Q: The target is a YdhG-like domain-containing protein.

Target sequence: MGIIDAHLERAATGNRAALSRVYAVAREATPDLTEGESYGMPALLYRGKGFVAALESKSHLGLYPFSGKVLPAISDRLAGFDWSQGALKFTAQHEIPDDLLHLIFETRRGEIDAQLDRKKR

Starting binder sequence: NENEPIDRDEFEDLAIEILDLIGAFEEDARSSGAEDPSDYFTPLELRFYRNALRSLRRLRKRYRRSQ

Co-folded model of the target and the binder:
Amino acid sequence: MGIIDAHLERAATGNRAALSRVYAVAREATPDLTEGESYGMPALLYRGKGFVAALESKSHLGLYPFSGKVLPAISDRLAGFDWSQGALKFTAQHEIPDDLLHLIFETRRGEIDAQLDRKKR
Amino acid sequence: NENEPIDRDEFEDLAIEILDLIGAFEEDARSSGAEDPSDYFTPLELRFYRNALRSLRRLRKRYRRSQ
């Protein structure tokens, strides 16, 4: 198992499944993800860019798409969740639905592809 | 790669990304009533927050060198 599973072992038992599900859905939805770090956070990477991290906080869980544009672009779908431009908050008792996770990941993938294809990397 | 030059568009994309990550952490601390991140964050969150701050400083330095 990789860097993400090693980090998830540090989370509270009740939160591990909810955090792990974020990564499982990302891998199902997105080809060619790799494990790594972004800003020191264990994360999935897409084409070398930070794609998603899910972290435990004191009172909630956070999904981090490494983008200030993804969550605002889909804000009409974020009712029922606290969020900022850089993070979507959830809990093990109020998880992010699969269709919303797919939308987040599709949006971030499109953002990365547009950025990298424009630069011709 | 700190030695690789970056243009203005790349710098702005990365800087906004880091600033929004920093802002997410700071918003959590502010909404909890804490004025100091160390009063709110878990030890791991504090490490990641400080890494984000350092990454922004490194990015600004890299961009200045590319000018």

A: Every structure and effect discussed here is a prediction, and none comes from a binding measurement.

Q: With the starting binder as the reference, what does R47A in its second helix do?

A: It is tolerated in silico, with no real change, so the reference stays. Binder R47 sits near target R10, another positive charge. Alanine removes that pairing and makes no lasting contact, while binder E10 loses its touch with target K119. Any repulsion relieved seems to matter little.

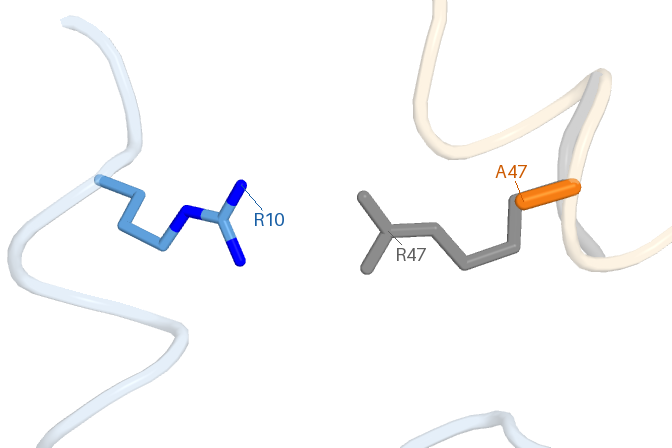
R47A beside target R10, with the old side chain in gray, the new one in orange and the target in blue. Only one of the repeated predictions is pictured each time, with dashes for its possible hydrogen bonds; the text follows the consensus of the predictions, so the two can differ.

Q: What about D20S, in the first helix?

A: The predicted effect is positive and large, and this design becomes the reference. Binder D20 hydrogen-bonds to the backbone of target G68 and lies against G68 and Q85. Serine keeps the Q85 contact, and binder I16 now settles against target G68. A plausible inference is that a small, neutral side chain fits these target loops better than a carboxylate, which is costly to strip of water.

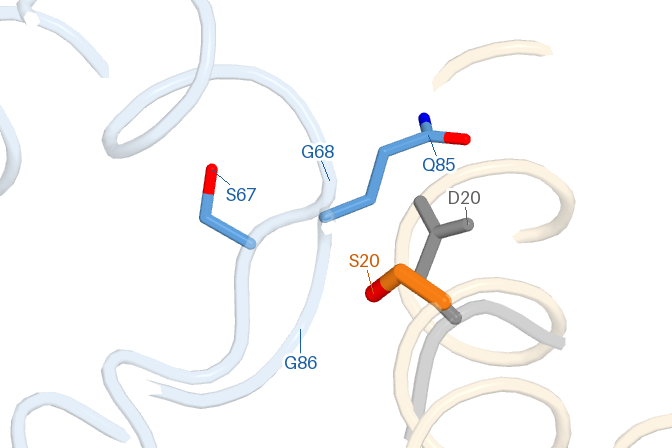
D20S with target S67, G68, Q85 and G86.

Q: With S20 carried forward, how does N51S in the second helix fare?

A: It performs about like the reference in silico and is not kept. Binder N51 rests against target Y39 and hydrogen-bonds to its backbone. The shorter serine preserves the bond but gives up the packing. Elsewhere, binder E17 gains a salt bridge to target K49, and binder R47 loses a hydrogen bond to the backbone of target G40.

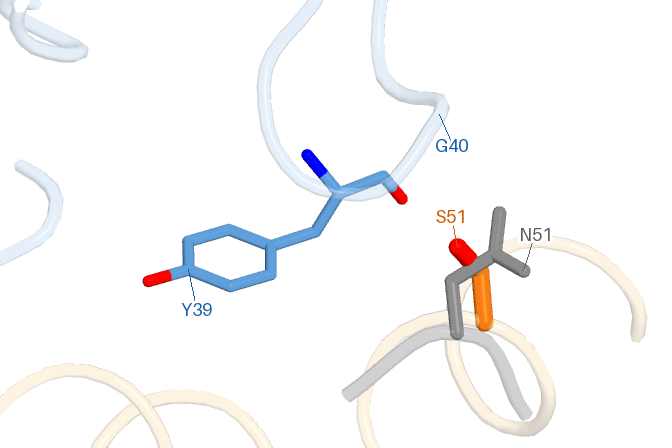
N51S next to target Y39 and G40.

Q: And F48Y, on the same helix?

A: The predicted effect is neutral, leaving the reference in place. Binder F48 lies against the hydrophobic M41 and L55 of the target, and tyrosine also reaches G40 and P42. Binder E17 picks up target K49, but binder R47 loses its bond to target G40 and binder N51 its packing with target Y39. Either aromatic ring appears to suit this patch.

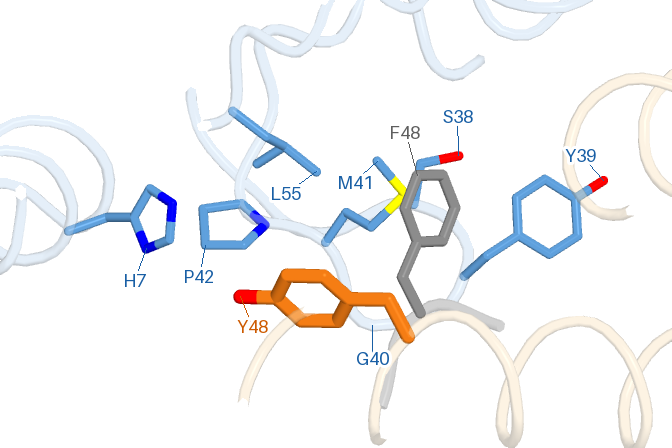
F48Y among target residues including G40, M41, P42 and L55.

Q: What happens with Y40D, in the binder's loop?

A: The substitution is predicted to be tolerated, without benefit, and is set aside. Binder Y40 leans on target K58 and hydrogen-bonds to it through its own backbone. Aspartate only grazes that lysine, forming no salt bridge despite its opposite charge. Binder E45 gains contact with target L55 as binder L21 loses target Y64, so the shifts may roughly cancel.

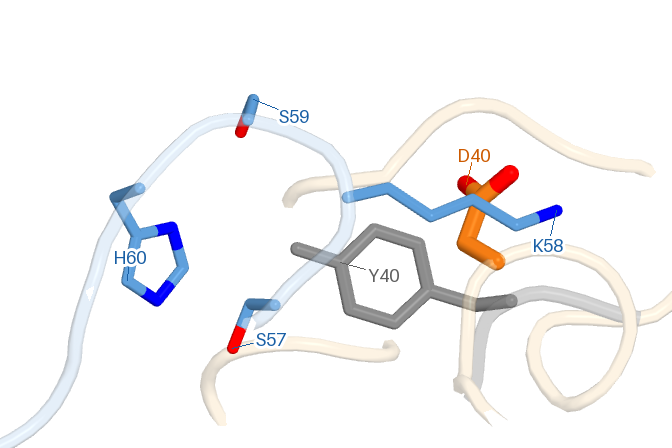
Y40D alongside target S57, K58, S59 and H60.

Q: How does R47V compare?

A: It comes out level in silico, so arginine stays. In the current reference, binder R47 forms a salt bridge with target E37 and a hydrogen bond to the backbone of target G40. Valine can make neither and finds no stable partner. Those polar contacts apparently add little, perhaps because water competes for them.

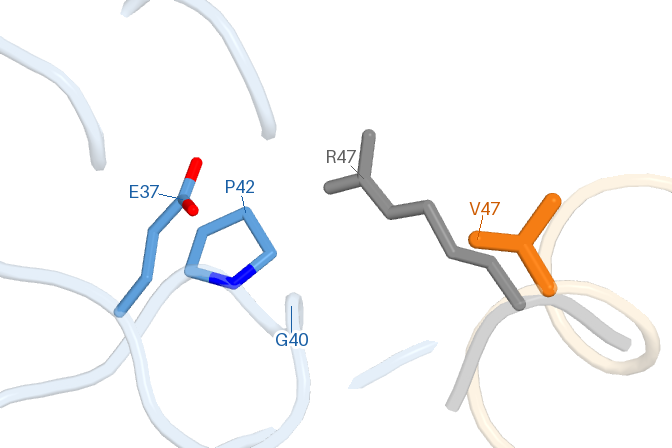
R47V with target E37, G40 and P42.

Q: Back in the loop, what does Y40F do?

A: No appreciable effect is predicted, and the reference holds. Phenylalanine retains the backbone hydrogen bond to target K58, though it no longer nestles against that residue. The tyrosine hydroxyl therefore looks dispensable in this design.

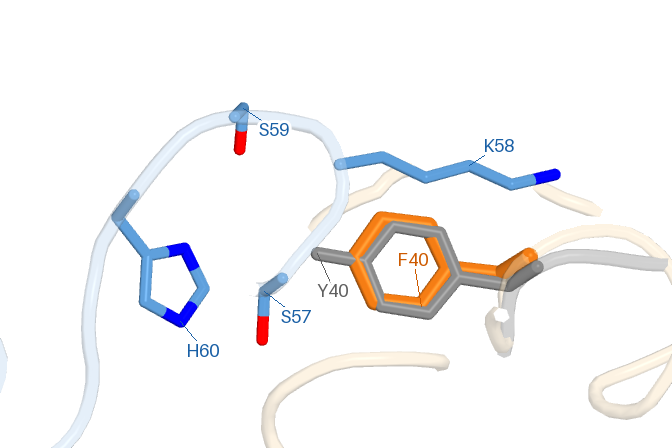
The Y40F site and the target stretch from S57 to H60.

Q: What if the binder's side chain at position 51 is removed, with N51G?

A: This is tolerated in the predictions but brings no gain, so N51 remains. Glycine only brushes target Y39, losing the asparagine's hydrogen bond and packing. Binder A24 also parts from target G86, and binder D28 loses its hydrogen bond to target H60. The contacts do not explain why these losses cost so little.

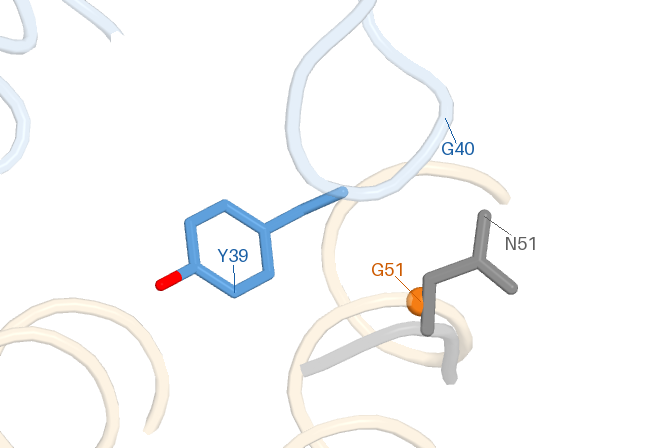
N51G near target Y39 and G40.

Q: How does D28E, in the first helix, turn out?

A: The design matches the reference in silico and does not replace it. Binder D28 hydrogen-bonds to target H60 and pairs with the positive charge of target K89. Glutamate, a carbon longer, keeps the H60 bond and lies against that residue, but drops the salt bridge. Binder E45 gains target L55, while binder L21 loses target Y64. The site seems to accept either acid.

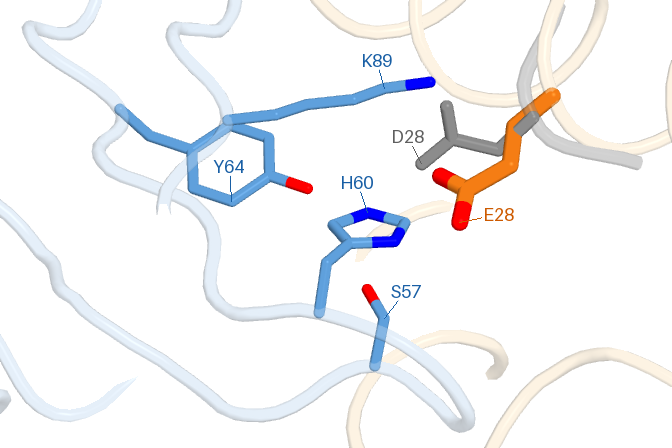
D28E with target S57, H60, Y64 and K89.

Q: What is the result of R47L?

A: Its predicted effect is neutral, and it is not adopted. Leucine gives up the arginine's links to target E37 and G40 without forming a persistent contact, and binder E17 stops resting against target Y39. Together with alanine and valine, this suggests that a hydrophobic side chain here has nothing useful to grip.

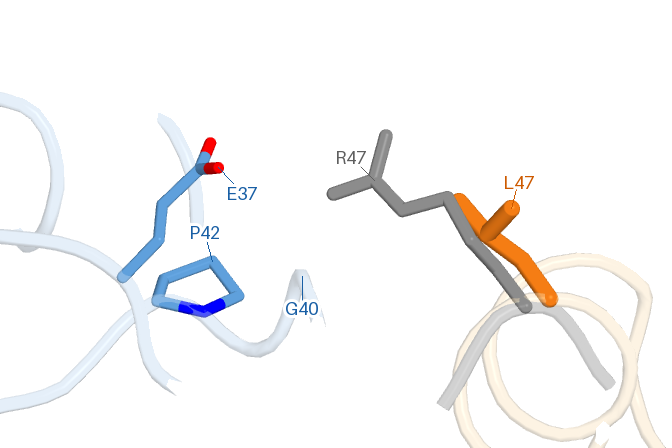
R47L shown with target E37, G40 and P42.

Q: And Y40E?

A: It neither outperforms nor underperforms in silico, so the reference is unchanged. Like aspartate, glutamate loses the backbone hydrogen bond and hardly meets target K58. The same exchange follows, with binder E45 reaching target L55 and binder L21 leaving target Y64. Placing an acid near a lysine evidently does not guarantee a salt bridge.

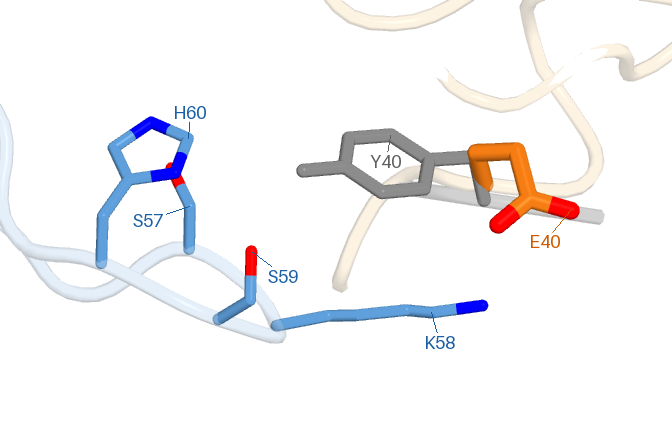
Y40E beside target S57, K58, S59 and H60.

Q: What does the charge reversal D13R do in the first helix?

A: It is predicted to be tolerated, with no advantage, and D13 stays. The binder's aspartate forms salt bridges with target K69 and R118 and touches Q115. Arginine keeps only the Q115 contact and brings its positive charge close to R118. Packing also lapses between binder E10, E17 and L21 and target K119, Y39 and Y64, respectively. These changes look unfavorable, so the contacts leave the even outcome unexplained.

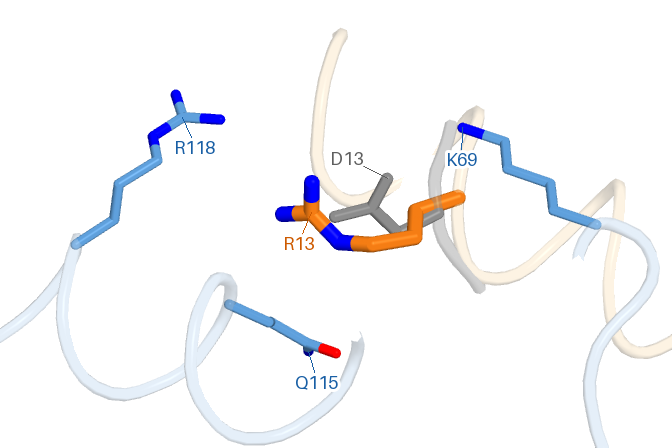
D13R with target K69, Q115 and R118.

Q: How about I18L, further along that helix?

A: The prediction is essentially unchanged, as is the reference. Both isomers sit against target Y39, which suggests that either aliphatic shape can cover this aromatic residue. Binder E17 gains a salt bridge to target K49 while binder D13 loses the one to target K69, and binder R47 and N51 lose their hydrogen bonds to the target backbone.

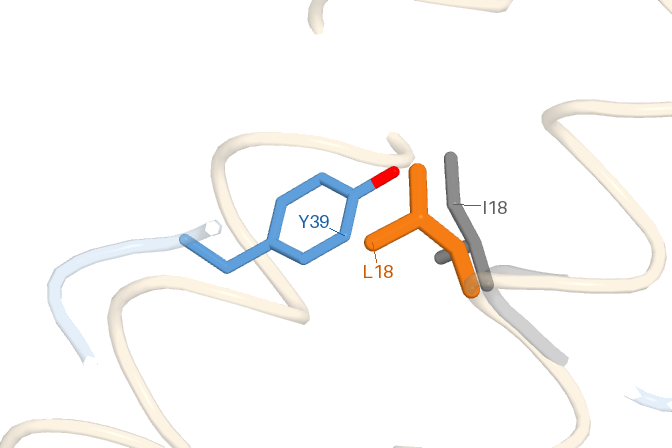
I18L next to target Y39.

Q: What does F41L do in the binder's loop?

A: This design outperforms the reference in silico and takes its place. Binder F41 only skims target K58, and leucine has no sustained target contact. Around it, binder Y40 gains a hydrogen bond to target S59, while binder D39 loses its backbone bond to target K58. Further away, binder E17 trades packing with target Y39 for a salt bridge to K49, and binder R47 releases target G40. The benefit may be indirect, through how the loop settles, but the contacts do not establish a cause.

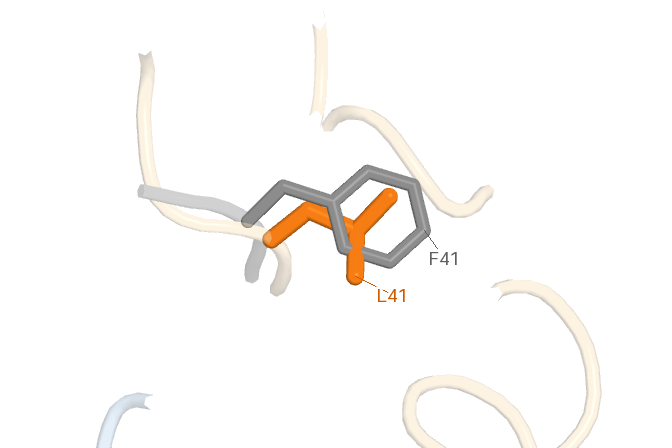
Close-up of F41L in the binder.

Q: With both S20 and L41 in place, how does F48Y fare?

A: Its predicted effect is again neutral, so F48 is retained. In this setting, phenylalanine and tyrosine both cover target G40, M41, P42 and L55. The ring they share probably does the work, since the hydroxyl adds no new bond.

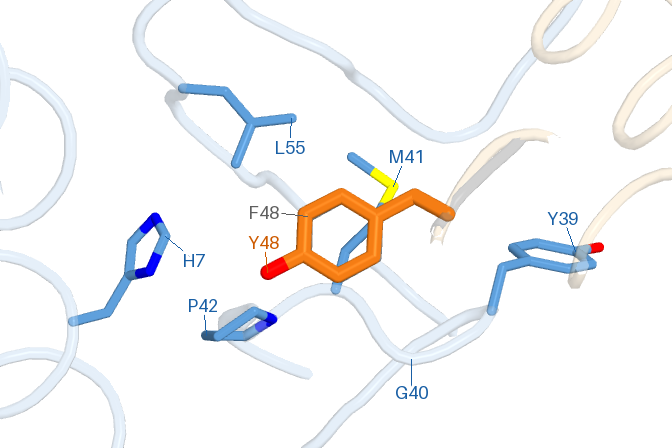
F48Y and target residues including H7, G40, M41, P42 and L55.

Q: What comes of D9E, early in the first helix?

A: It is on a par with the reference in silico and is not carried forward. Binder D9 scarcely reaches target R118, whereas the longer glutamate lies along it and forms a salt bridge. Meanwhile, binder E10 loses contact with target K119, so one interaction may simply be replacing another.

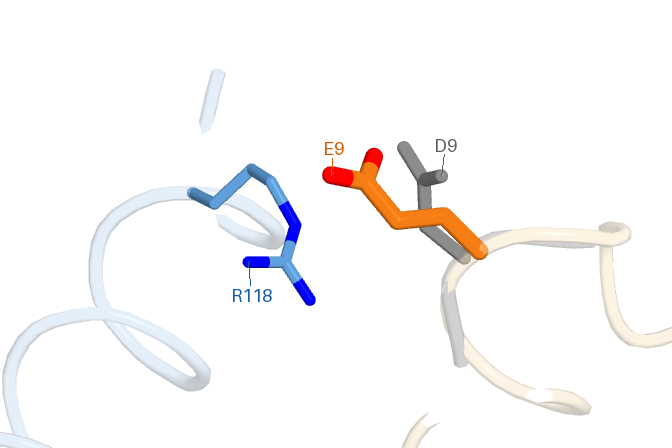
D9E beside target R118.

Q: And R60I, in the second helix?

A: The substitution is predicted to be tolerated, with no improvement, and the reference stands. Neither arginine nor isoleucine at this binder position engages the target consistently, which fits the lack of an effect.

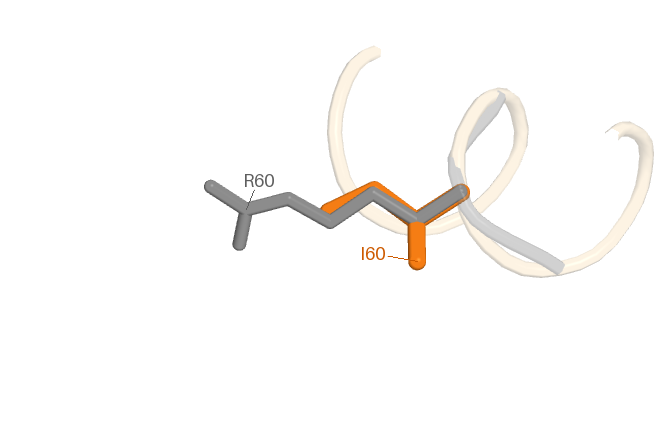
Close-up of R60I in the binder.

Q: Which design is best overall?

A: The one carrying D20S and F41L. It outperforms the starting binder by a wide margin in silico, and its interface is predicted with confidence.

Its sequence is: NENEPIDRDEFEDLAIEILSLIGAFEEDARSSGAEDPSDYLTPLELRFYRNALRSLRRLRKRYRRSQ

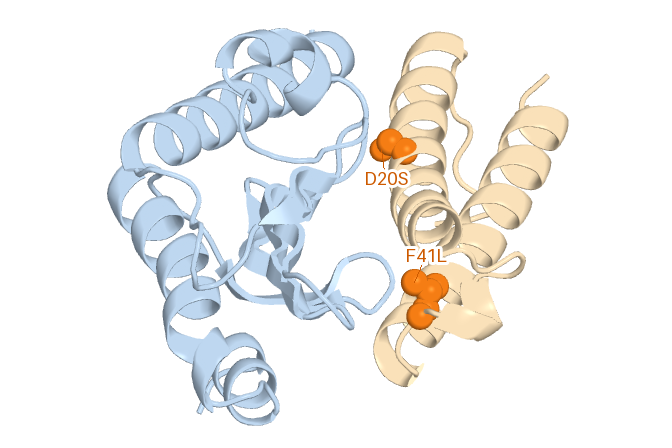
The whole final complex, with the target in pale blue, the binder in pale orange and the D20S and F41L side chains as orange spheres.

Q: What does this target want from a binder?

A: The predictions favor a hydrophobic center with polar contacts around it. Binder I18, L21 and F25 together cover target Y39, M41 and Y64, and binder F48 covers target G40, M41, P42 and L55. Leucine serves equally at binder position 18 and tyrosine at 48, while the roles of L21 and F25 rest on modelled contacts alone.

The clearest preference is for small, neutral serine at binder position 20, which in the best design hydrogen-bonds to the backbone of target S67 and G68 and touches Q85. Leucine is also favored at binder position 41, apparently indirectly.

Binder acids meet the target's basic residues: E10 pairs with target K119, D13 with target R118, E17 with target K49 and R108, and D28 with target K89. Individual salt bridges can be expendable, however, as D13R and D28E suggest.

The predictions argue for avoiding aspartate at binder position 20 and phenylalanine at 41, and for expecting little from an added salt bridge at 9 or from the substitutions tried at 40, 47, 51 and 60.